The residue that gives this site its character is a phenylalanine the target holds out on a loop, with a proline just before it, an acidic pair on one side and a polar helix on the other. The target is an HD domain-containing protein from Butyricicoccus, and the binder is a 66-residue minibinder. Every structure here, and every gain, loss or tie, is a computational estimate; nothing was measured.

Target: MHDTAANILLAACAYNGADPKRNHHLLKVHNYCRMIAEGEQLDAHTRFVLEAAAALHDIGIHEAERVHGSTSGAYQQLEGPPIARQLLAPFALPAEDVERICWLIAHHHTYSPIDGIDHQILLEADFLVNAWEEPFSDQQIRHFYTHIAATETGKALLRAHYLPDIT

Starting binder: RRDYDDPEYRAEILRVVDELISIAEASPGGSISDAEILRYLIRNHPELSGAEDFIAVQEYMQRFGF

Predicted complex (target, then binder):
């Protein structure tokens, strides 16, 4: 048995270096993606693409800051894909998987339009983590829950973690 | 330069985002335009009215469904 997604996550952590805040964030997002993918019964290939994208979704942060002086979502989405291609190269993935992983990284701060269940889950998993880490207010979390969240599993996790008044 | 990784800056931006969410919810249609956001920042939060501050506010507004 191999665990290619875990090794991609290890490579992402090594690339980020001595940034435990960022690396812990990646671990949480990656695991929420796995939880939601299981609850939504994604096939193994879609789960792999999603898990790899989750591991790499913030990979552009340090380069965005270095080149643009800003870690805004737009700059992260610009800088992430080339770095992801570099880090994915040793894993010899099919070209279409690399392209989808890079597309997800390029849209991980893009909330309209949402393209596919993999993109939807990535956004929900990232939000589950950021709602605590930023932190977000109750009003902010309710707006995401109402207007952006769509999966049954992701919405159940949002209710369980942050919105206990919603049945 | 102020940045998303500065917790105090992030908290300031997110407080302004809460104000804007409340304004949008009170308006007809439940929406707010980028021009309205920018005008609000210039008038009510001049210390957060630079181009990068506007981008930060706009990105959070989009994440919350605006």
């Amino acid at each position: 048995m191999h665990d290619t997604a875990a090794n991609i996550l290890l490579a992402a952590c090594a690339y980020n270096g001595a940034d435990p805040k960022r690396n812990h964030h990646l671990l949480k997002v990656h695991n929420y993606c796995r939880m939601i993918a299981e609850g939504e019964q994604l096939d193994a290939h879609t789960r792999f693409v999603l898990e790899a994208a989750a591991a790499l979704h913030d990979i552009g942060i340090h380069e965005a800051e270095r080149v643009h002086g800003s870690t805004s979502g737009a700059y992260q989405q610009l800088e992430g894909p080339p770095i992801a291609r570099q880090l994915l190269a040793p894993f010899a993935l099919p070209a279409e998987d690399v392209e989808r992983i890079c597309w997800l990284i390029a849209h991980h701060h893009t909330y309209s339009p949402i393209d596919g269940i993999d993109h939807q889950i990535l956004l929900e998993a990232d939000f589950l983590v950021n709602a605590w880490e930023e932190p977000f207010s109750d009003q902010q979390i309710r707006h995401f829950y109402t207007h952006i969240a769509a999966t049954e599993t992701g919405k159940a996790l949002l209710r369980a973690h942050y919105l206990p008044d919603i049945t | 330069r102020r940045d998303y990784d500065d917790p105090e800056y992030r908290a300031e931006i997110l407080r302004v985002v809460d104000e804007l969410i409340s304004i949008a919810e009170a308006s007809p249609g439940g929406s707010i335009s980028d021009a309205e956001i920018l005008r609000y920042l210039i008038r009510n939060h001049p210390e957060l009215s630079g181009a990068e501050d506007f981008i930060a506010v706009q990105e959070y507004m989009q994440r919350f469904g605006f």

That phenylalanine is the target's F136. The binder lays helix 1 and helix 3 across it, while its N-terminal loop reaches the target's G69–S72 loop. Each design below changes the working design, which at first is the starting binder.

### R10I, I21E and R63I

Here R10I, I21E and R63I together are predicted to lower binding by a large margin, so the working design stays as it was. In it, the binder's R10 (helix 1) pairs with the target's E134, I21 (helix 1) packs on Q139 and Q140, and R63 (helix 3) lies against Y111, F127 and F136. With all three swapped, the model no longer settles on a docked arrangement. Losing the R10–E134 charge pair probably hurts, but the three effects can't be separated.

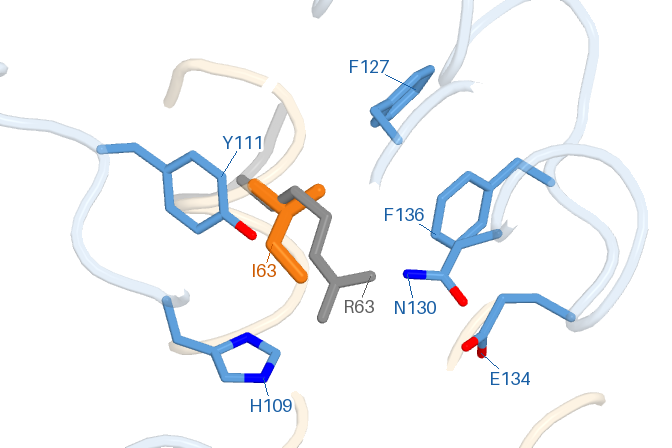
Close-up of R63I laid onto the earlier design's pose, with the old side chain gray, the new one orange and the target's H109, Y111, F127, N130, E134 and F136 blue. Throughout, dashed lines are the polar contacts of just the one model drawn; the text follows the consensus of the predictions, so the two can differ.

### E59A

The predicted affinity of the E59A variant, set against the working design, comes out far behind, and the swap is dropped. The binder's E59 sits on helix 3, where its side chain packs on the target's S72 and hydrogen-bonds to the backbone of G73 and A74. Alanine keeps no lasting contact there. The likely reason is simple: alanine has no polar group with which to replace those hydrogen bonds.

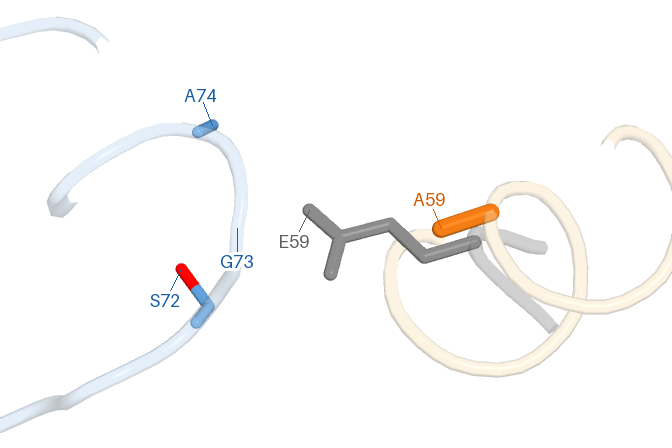
Close-up of E59A with the target's S72, G73 and A74.

### F64V

Once F64V is considered, binding is expected to stay about level with the working design, which is left unchanged. The binder's F64, near the end of helix 3, packs on the target's F127, F136 and Q140. Valine keeps only Q140 from that set, though the binder's backbone at this position now hydrogen-bonds to H143 and F144. Those new bonds may offset the smaller nonpolar surface.

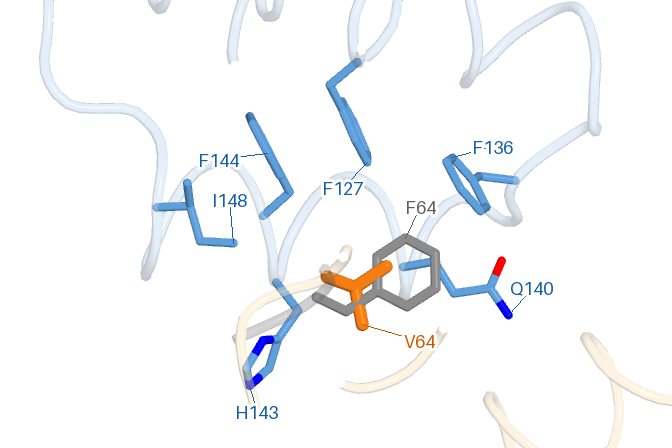
Close-up of F64V with the target's F127, F136, Q140, H143, F144 and I148.

### D18N, I21M and G65S

As a variant of the working design, the D18N, I21M and G65S combination is predicted to be a weaker binder of the target, and it is not kept. The binder's D18 (helix 1) hydrogen-bonds to the target's S137, Q139 and Q140; asparagine keeps S137 and Q139 but loses Q140. M21 packs on Q140 and H143 instead of Q139 and Q140, and S65, in the loop after helix 3, makes only glancing contact. The thinner bonding at position 18 may matter, but no single swap can be blamed.

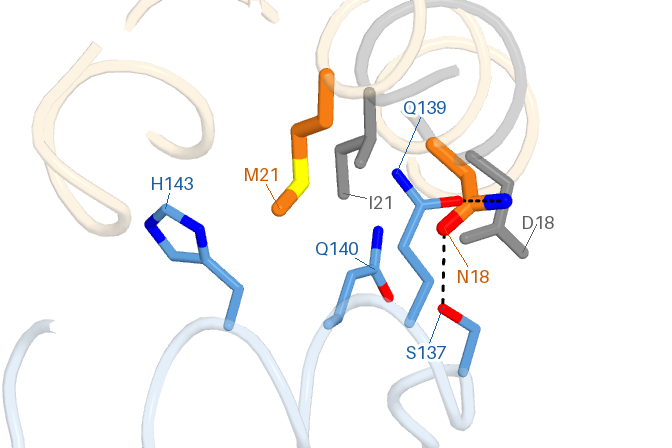
Close-up of D18N and I21M with the target's S137, Q139, Q140 and H143.

### R10Y

Here R10Y is predicted to lower binding, and the working design stands. The binder's R10 forms a salt bridge with the target's E134 and also hydrogen-bonds to that residue's backbone. Tyrosine gives up both and merely grazes T71. An uncharged side chain can't form a salt bridge with a glutamate, which is the probable cause.

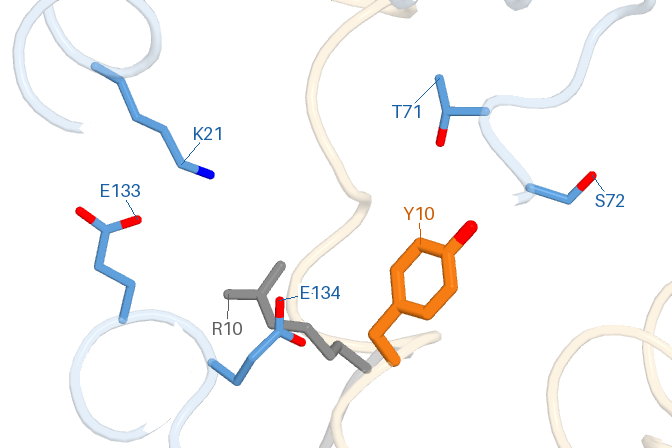
Close-up of R10Y with the target's K21, T71, S72, E133 and E134.

### D3E

The predicted affinity of the D3E variant, set against the working design, comes out about even, so nothing is carried forward. The binder's D3 is in the N-terminal loop, uncomfortably near the target's E65, which has the same negative charge. Glutamate is one carbon longer but equally negative, and it stays near E65. Unchanged charge is a reasonable explanation for the unchanged result.

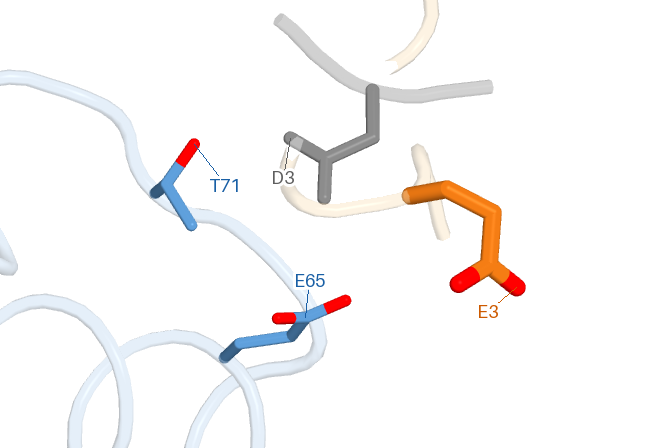
Close-up of D3E with the target's E65 and T71.

### R10L, L14R and D18E

Once R10L, L14R and D18E are combined, binding is expected to decrease greatly relative to the working design, which remains in place. All three positions are on the binder's helix 1. L10 loses the contacts with the target's E134, while R14 picks up a salt bridge to that same residue and still touches F136. E18 keeps only S137 of D18's hydrogen-bonding partners. Moving the positive charge from 10 to 14 apparently doesn't compensate for the other losses, though the swaps aren't tested separately here.

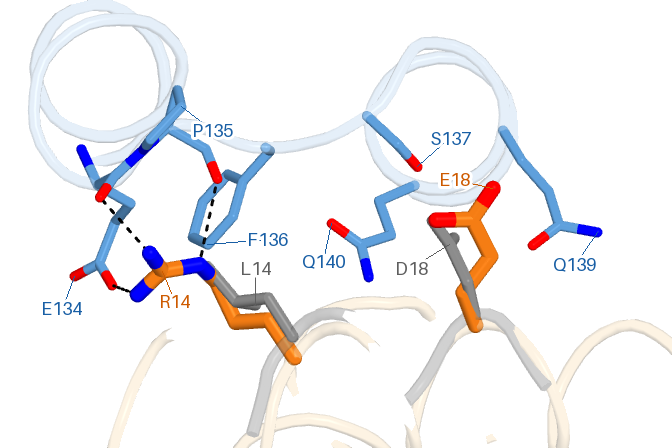
Close-up of L14R and D18E with the target's E134, P135, F136, S137, Q139 and Q140.

### F64P

As a variant of the working design, F64P is predicted to be a far weaker binder of the target, and it is rejected. The binder's F64 packs on the target's F127, F136 and Q140; proline keeps only Q140 and gains backbone hydrogen bonds to H143 and F144. Those are the same contacts valine makes at this position, so they don't explain the drop. Proline's poor fit within a helix is the more likely problem.

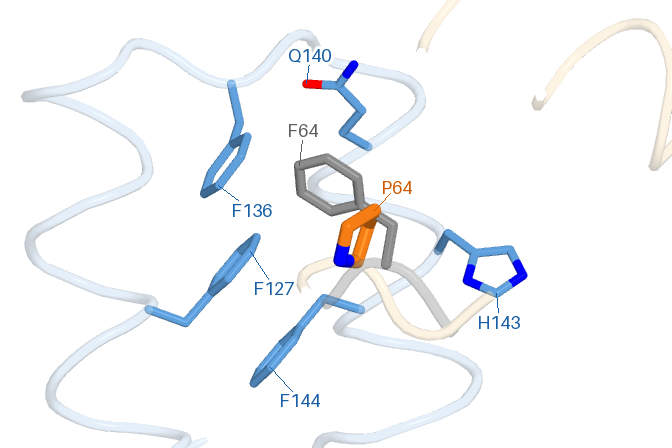
Close-up of F64P with the target's F127, F136, Q140, H143 and F144.

### L14S

Here L14S is predicted to keep binding about steady, and the working design doesn't change. The binder's L14 (helix 1) packs on the target's F136, and its backbone hydrogen-bonds to Q140. Serine loses the F136 packing, keeps the backbone bond and adds a side-chain one to Q140. That polar gain may make up for the lost nonpolar contact, even though R10's salt bridge with E134 also disappears in this model.

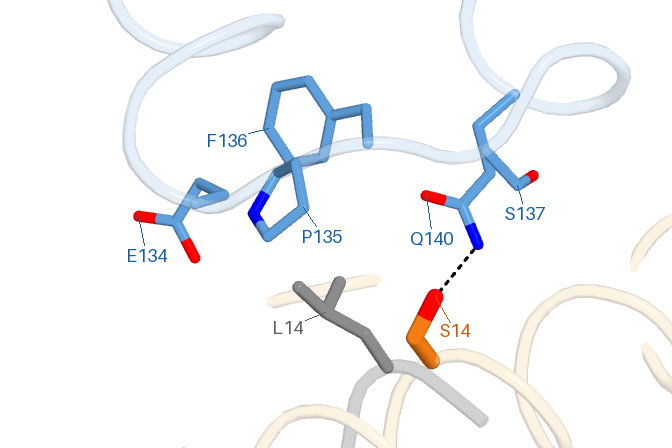
Close-up of L14S with the target's E134, P135, F136, S137 and Q140.

### E59D

The predicted affinity of the E59D variant, set against the working design, comes out behind, so E59 stays. On the binder's helix 3, glutamate reaches the target's S72 and the backbone of G73 and A74. Aspartate has the same charge but is one carbon shorter, and it only brushes G73. Reach, rather than charge, looks like what is missing.

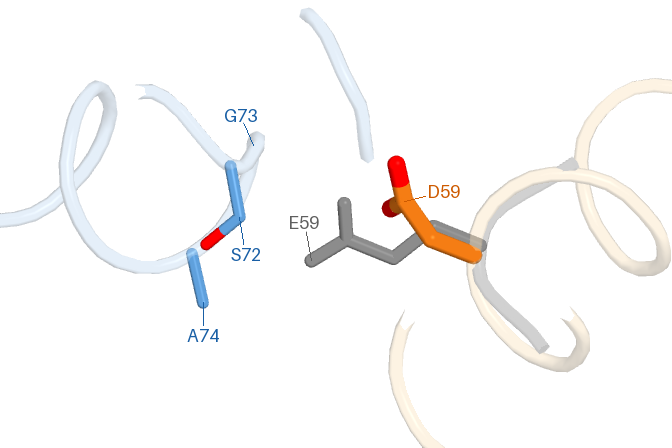
Close-up of E59D with the target's S72, G73 and A74.

### Y4R

Once Y4R is considered, binding is expected to increase relative to the working design, and R4 is carried forward. The binder's Y4, in the N-terminal loop, packs on the target's T71 and S72. Arginine touches T71, S72 and G73 only lightly, so the contacts don't explain the gain. The added positive charge may help in a neighborhood that includes the target's acidic E65, but no direct pairing shows up.

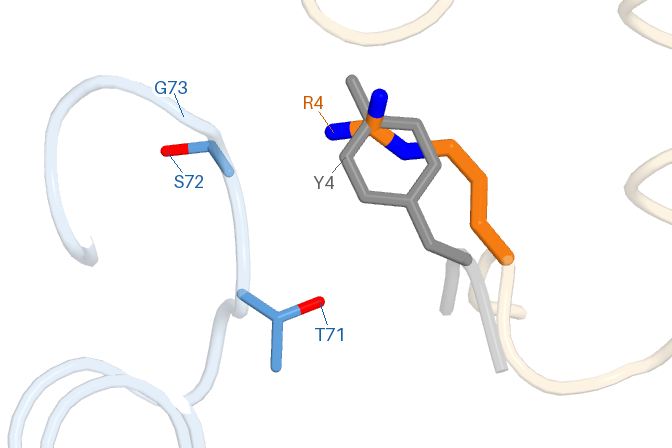
Close-up of Y4R with the target's T71, S72 and G73.

### I21T

As a variant of the working design, now carrying R4, I21T is predicted to be a weaker binder of the target, and it is set aside. The binder's I21 (helix 1) packs on the target's Q139 and Q140. Threonine holds on to Q139 only, and neighboring D18 loses its contacts with Q140. A smaller, more polar side chain probably covers this patch less well.

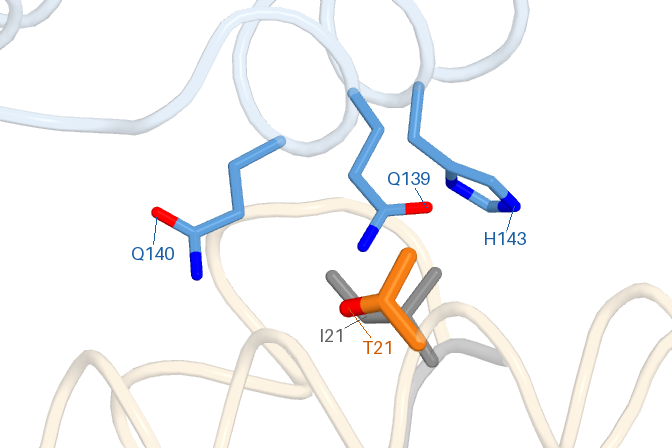
Close-up of I21T with the target's Q139, Q140 and H143.

### L14Q, V17Q and F66I

Here L14Q, V17Q and F66I together are predicted to lower binding severely, and the working design is retained. On the binder's helix 1, Q14 trades packing on the target's F136 for polar contacts with P135 and Q140, and Q17 hydrogen-bonds to Q140. I66, in the C-terminal loop, still packs on H143. The binder also shifts on the target, and R10 loses its packing on E134. The new polar bonds evidently don't rescue the set, but which swap does the damage is unclear.

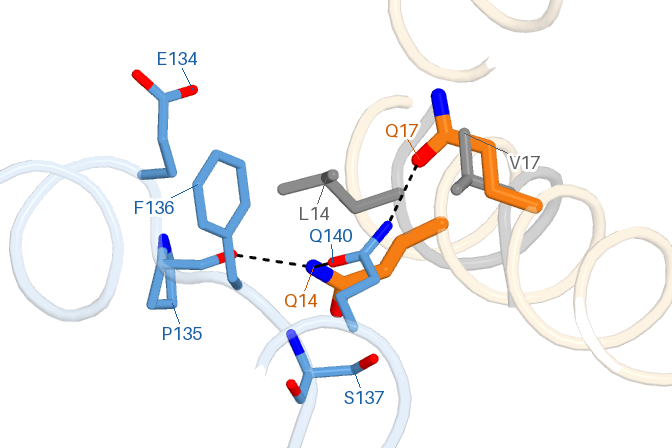
Close-up of L14Q and V17Q with the target's E134, P135, F136, S137 and Q140.

### R63Q

The predicted affinity of the R63Q variant, set against the working design, comes out ahead, so Q63 joins R4. The binder's R63 (helix 3) hydrogen-bonds to the target's Y111 and packs on Y111, F127 and F136. Glutamine does all of that too. One plausible reading is that a neutral side chain suits this aromatic pocket better than a charged one, though the near-identical contacts don't prove it.

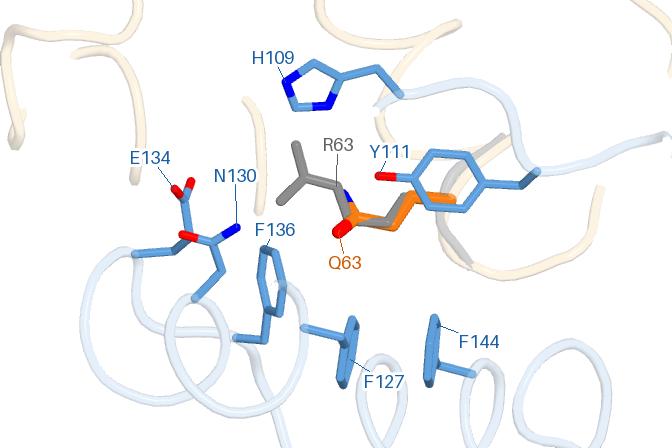
Close-up of R63Q with the target's H109, Y111, F127, N130, E134, F136 and F144.

### D18K, E59D and F66L

Once D18K, E59D and F66L are combined, binding is expected to decrease greatly relative to the working design, which is kept. The binder's D18 bonds to the target's S137 and Q139, E59 reaches S72 through A74, and F66 packs on H143. With the three swaps, no dependable docked arrangement emerges. D18K reverses a charge and E59D is already predicted to be harmful alone, but their shares of this larger loss can't be divided.

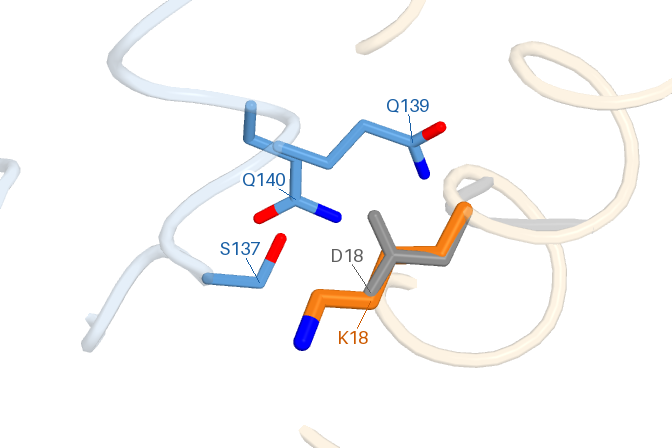
Close-up of D18K laid onto the earlier design's pose, with the target's S137, Q139 and Q140.

### R10E, L14Y and E59A

As a variant of the working design, the R10E, L14Y and E59A combination is predicted to be a much weaker binder of the target, and it goes no further. On the binder's helix 1, E10 now faces the target's E134 with like charge, while Y14 still packs on F136 and adds E134. On helix 3, A59 again loses the S72–A74 contacts. Charge repulsion and the missing glutamate are both likely contributors, in unknown proportion.

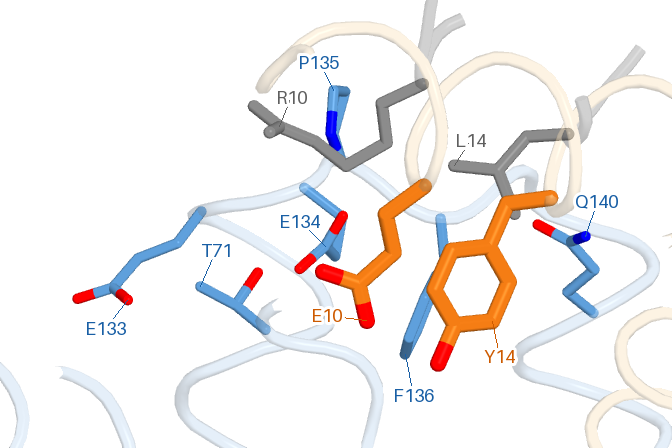
Close-up of L14Y and R10E with the target's T71, E133, E134, P135, F136 and Q140.

### I21M, L38Q and Q62I

Here I21M, L38Q and Q62I together are predicted to raise binding, and all three are carried forward. On the binder's helix 1, M21 keeps I21's packing on the target's Q139 and Q140 and adds H143. On helix 3, I62 packs on Y111, which Q62 barely met. Position 38, on helix 2, has no lasting target contact before or after. Extra nonpolar contact at 21 and 62 may be the reason, but the swaps aren't separated.

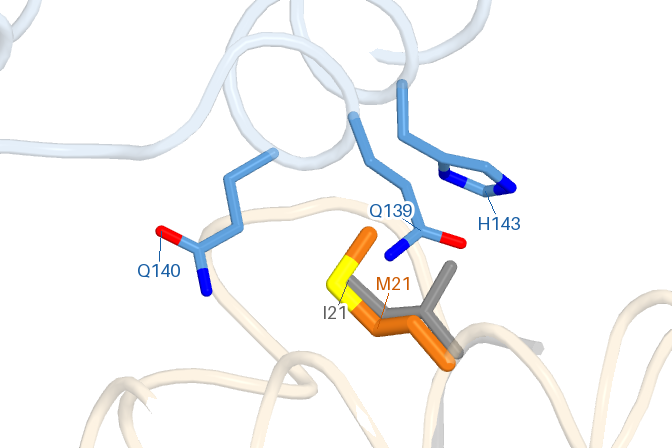
Close-up of I21M with the target's Q139, Q140 and H143.

### Where it ends up

The last combination gives the best design overall, predicted to bind far better than the starting binder. It carries Y4R, I21M, L38Q, Q62I and R63Q.

Final binder: RRDRDDPEYRAEILRVVDELMSIAEASPGGSISDAEIQRYLIRNHPELSGAEDFIAVQEYMIQFGF

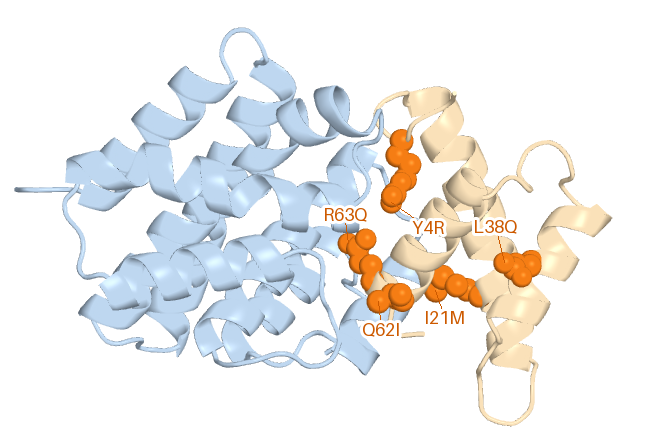
The whole final complex, with the target pale blue, the binder pale orange and the side chains that differ from the start shown as orange spheres.

### What this target wants from a binder

The predictions favor a long acidic side chain at binder position 59, where glutamate reaches the target's S72–A74 stretch; aspartate falls short and alanine does worse. They also favor a positive charge at 10 to meet E134. Tyrosine there is predicted to weaken binding, and the sets with isoleucine, leucine or glutamate all fare badly, though other swaps share the blame.

At 21, a sizable nonpolar side chain suits Q139, Q140 and H143: threonine is predicted to be worse, while methionine appears in both a losing and a winning set. At 63, neutral, polar glutamine is favored beside Y111, F127 and F136. Keeping aspartate at 18 looks prudent, since every set that changes it loses, but it was never tested alone.

Positions 14 and 64 are more forgiving. Serine at 14 and valine at 64 are each predicted to cost little, but proline at 64 is one to avoid. In the N-terminal loop, arginine at 4 is favored for reasons the contacts leave open, and aspartate and glutamate at 3 look interchangeable. The gain that came with isoleucine at 62 is promising, but it still needs testing apart from its partners.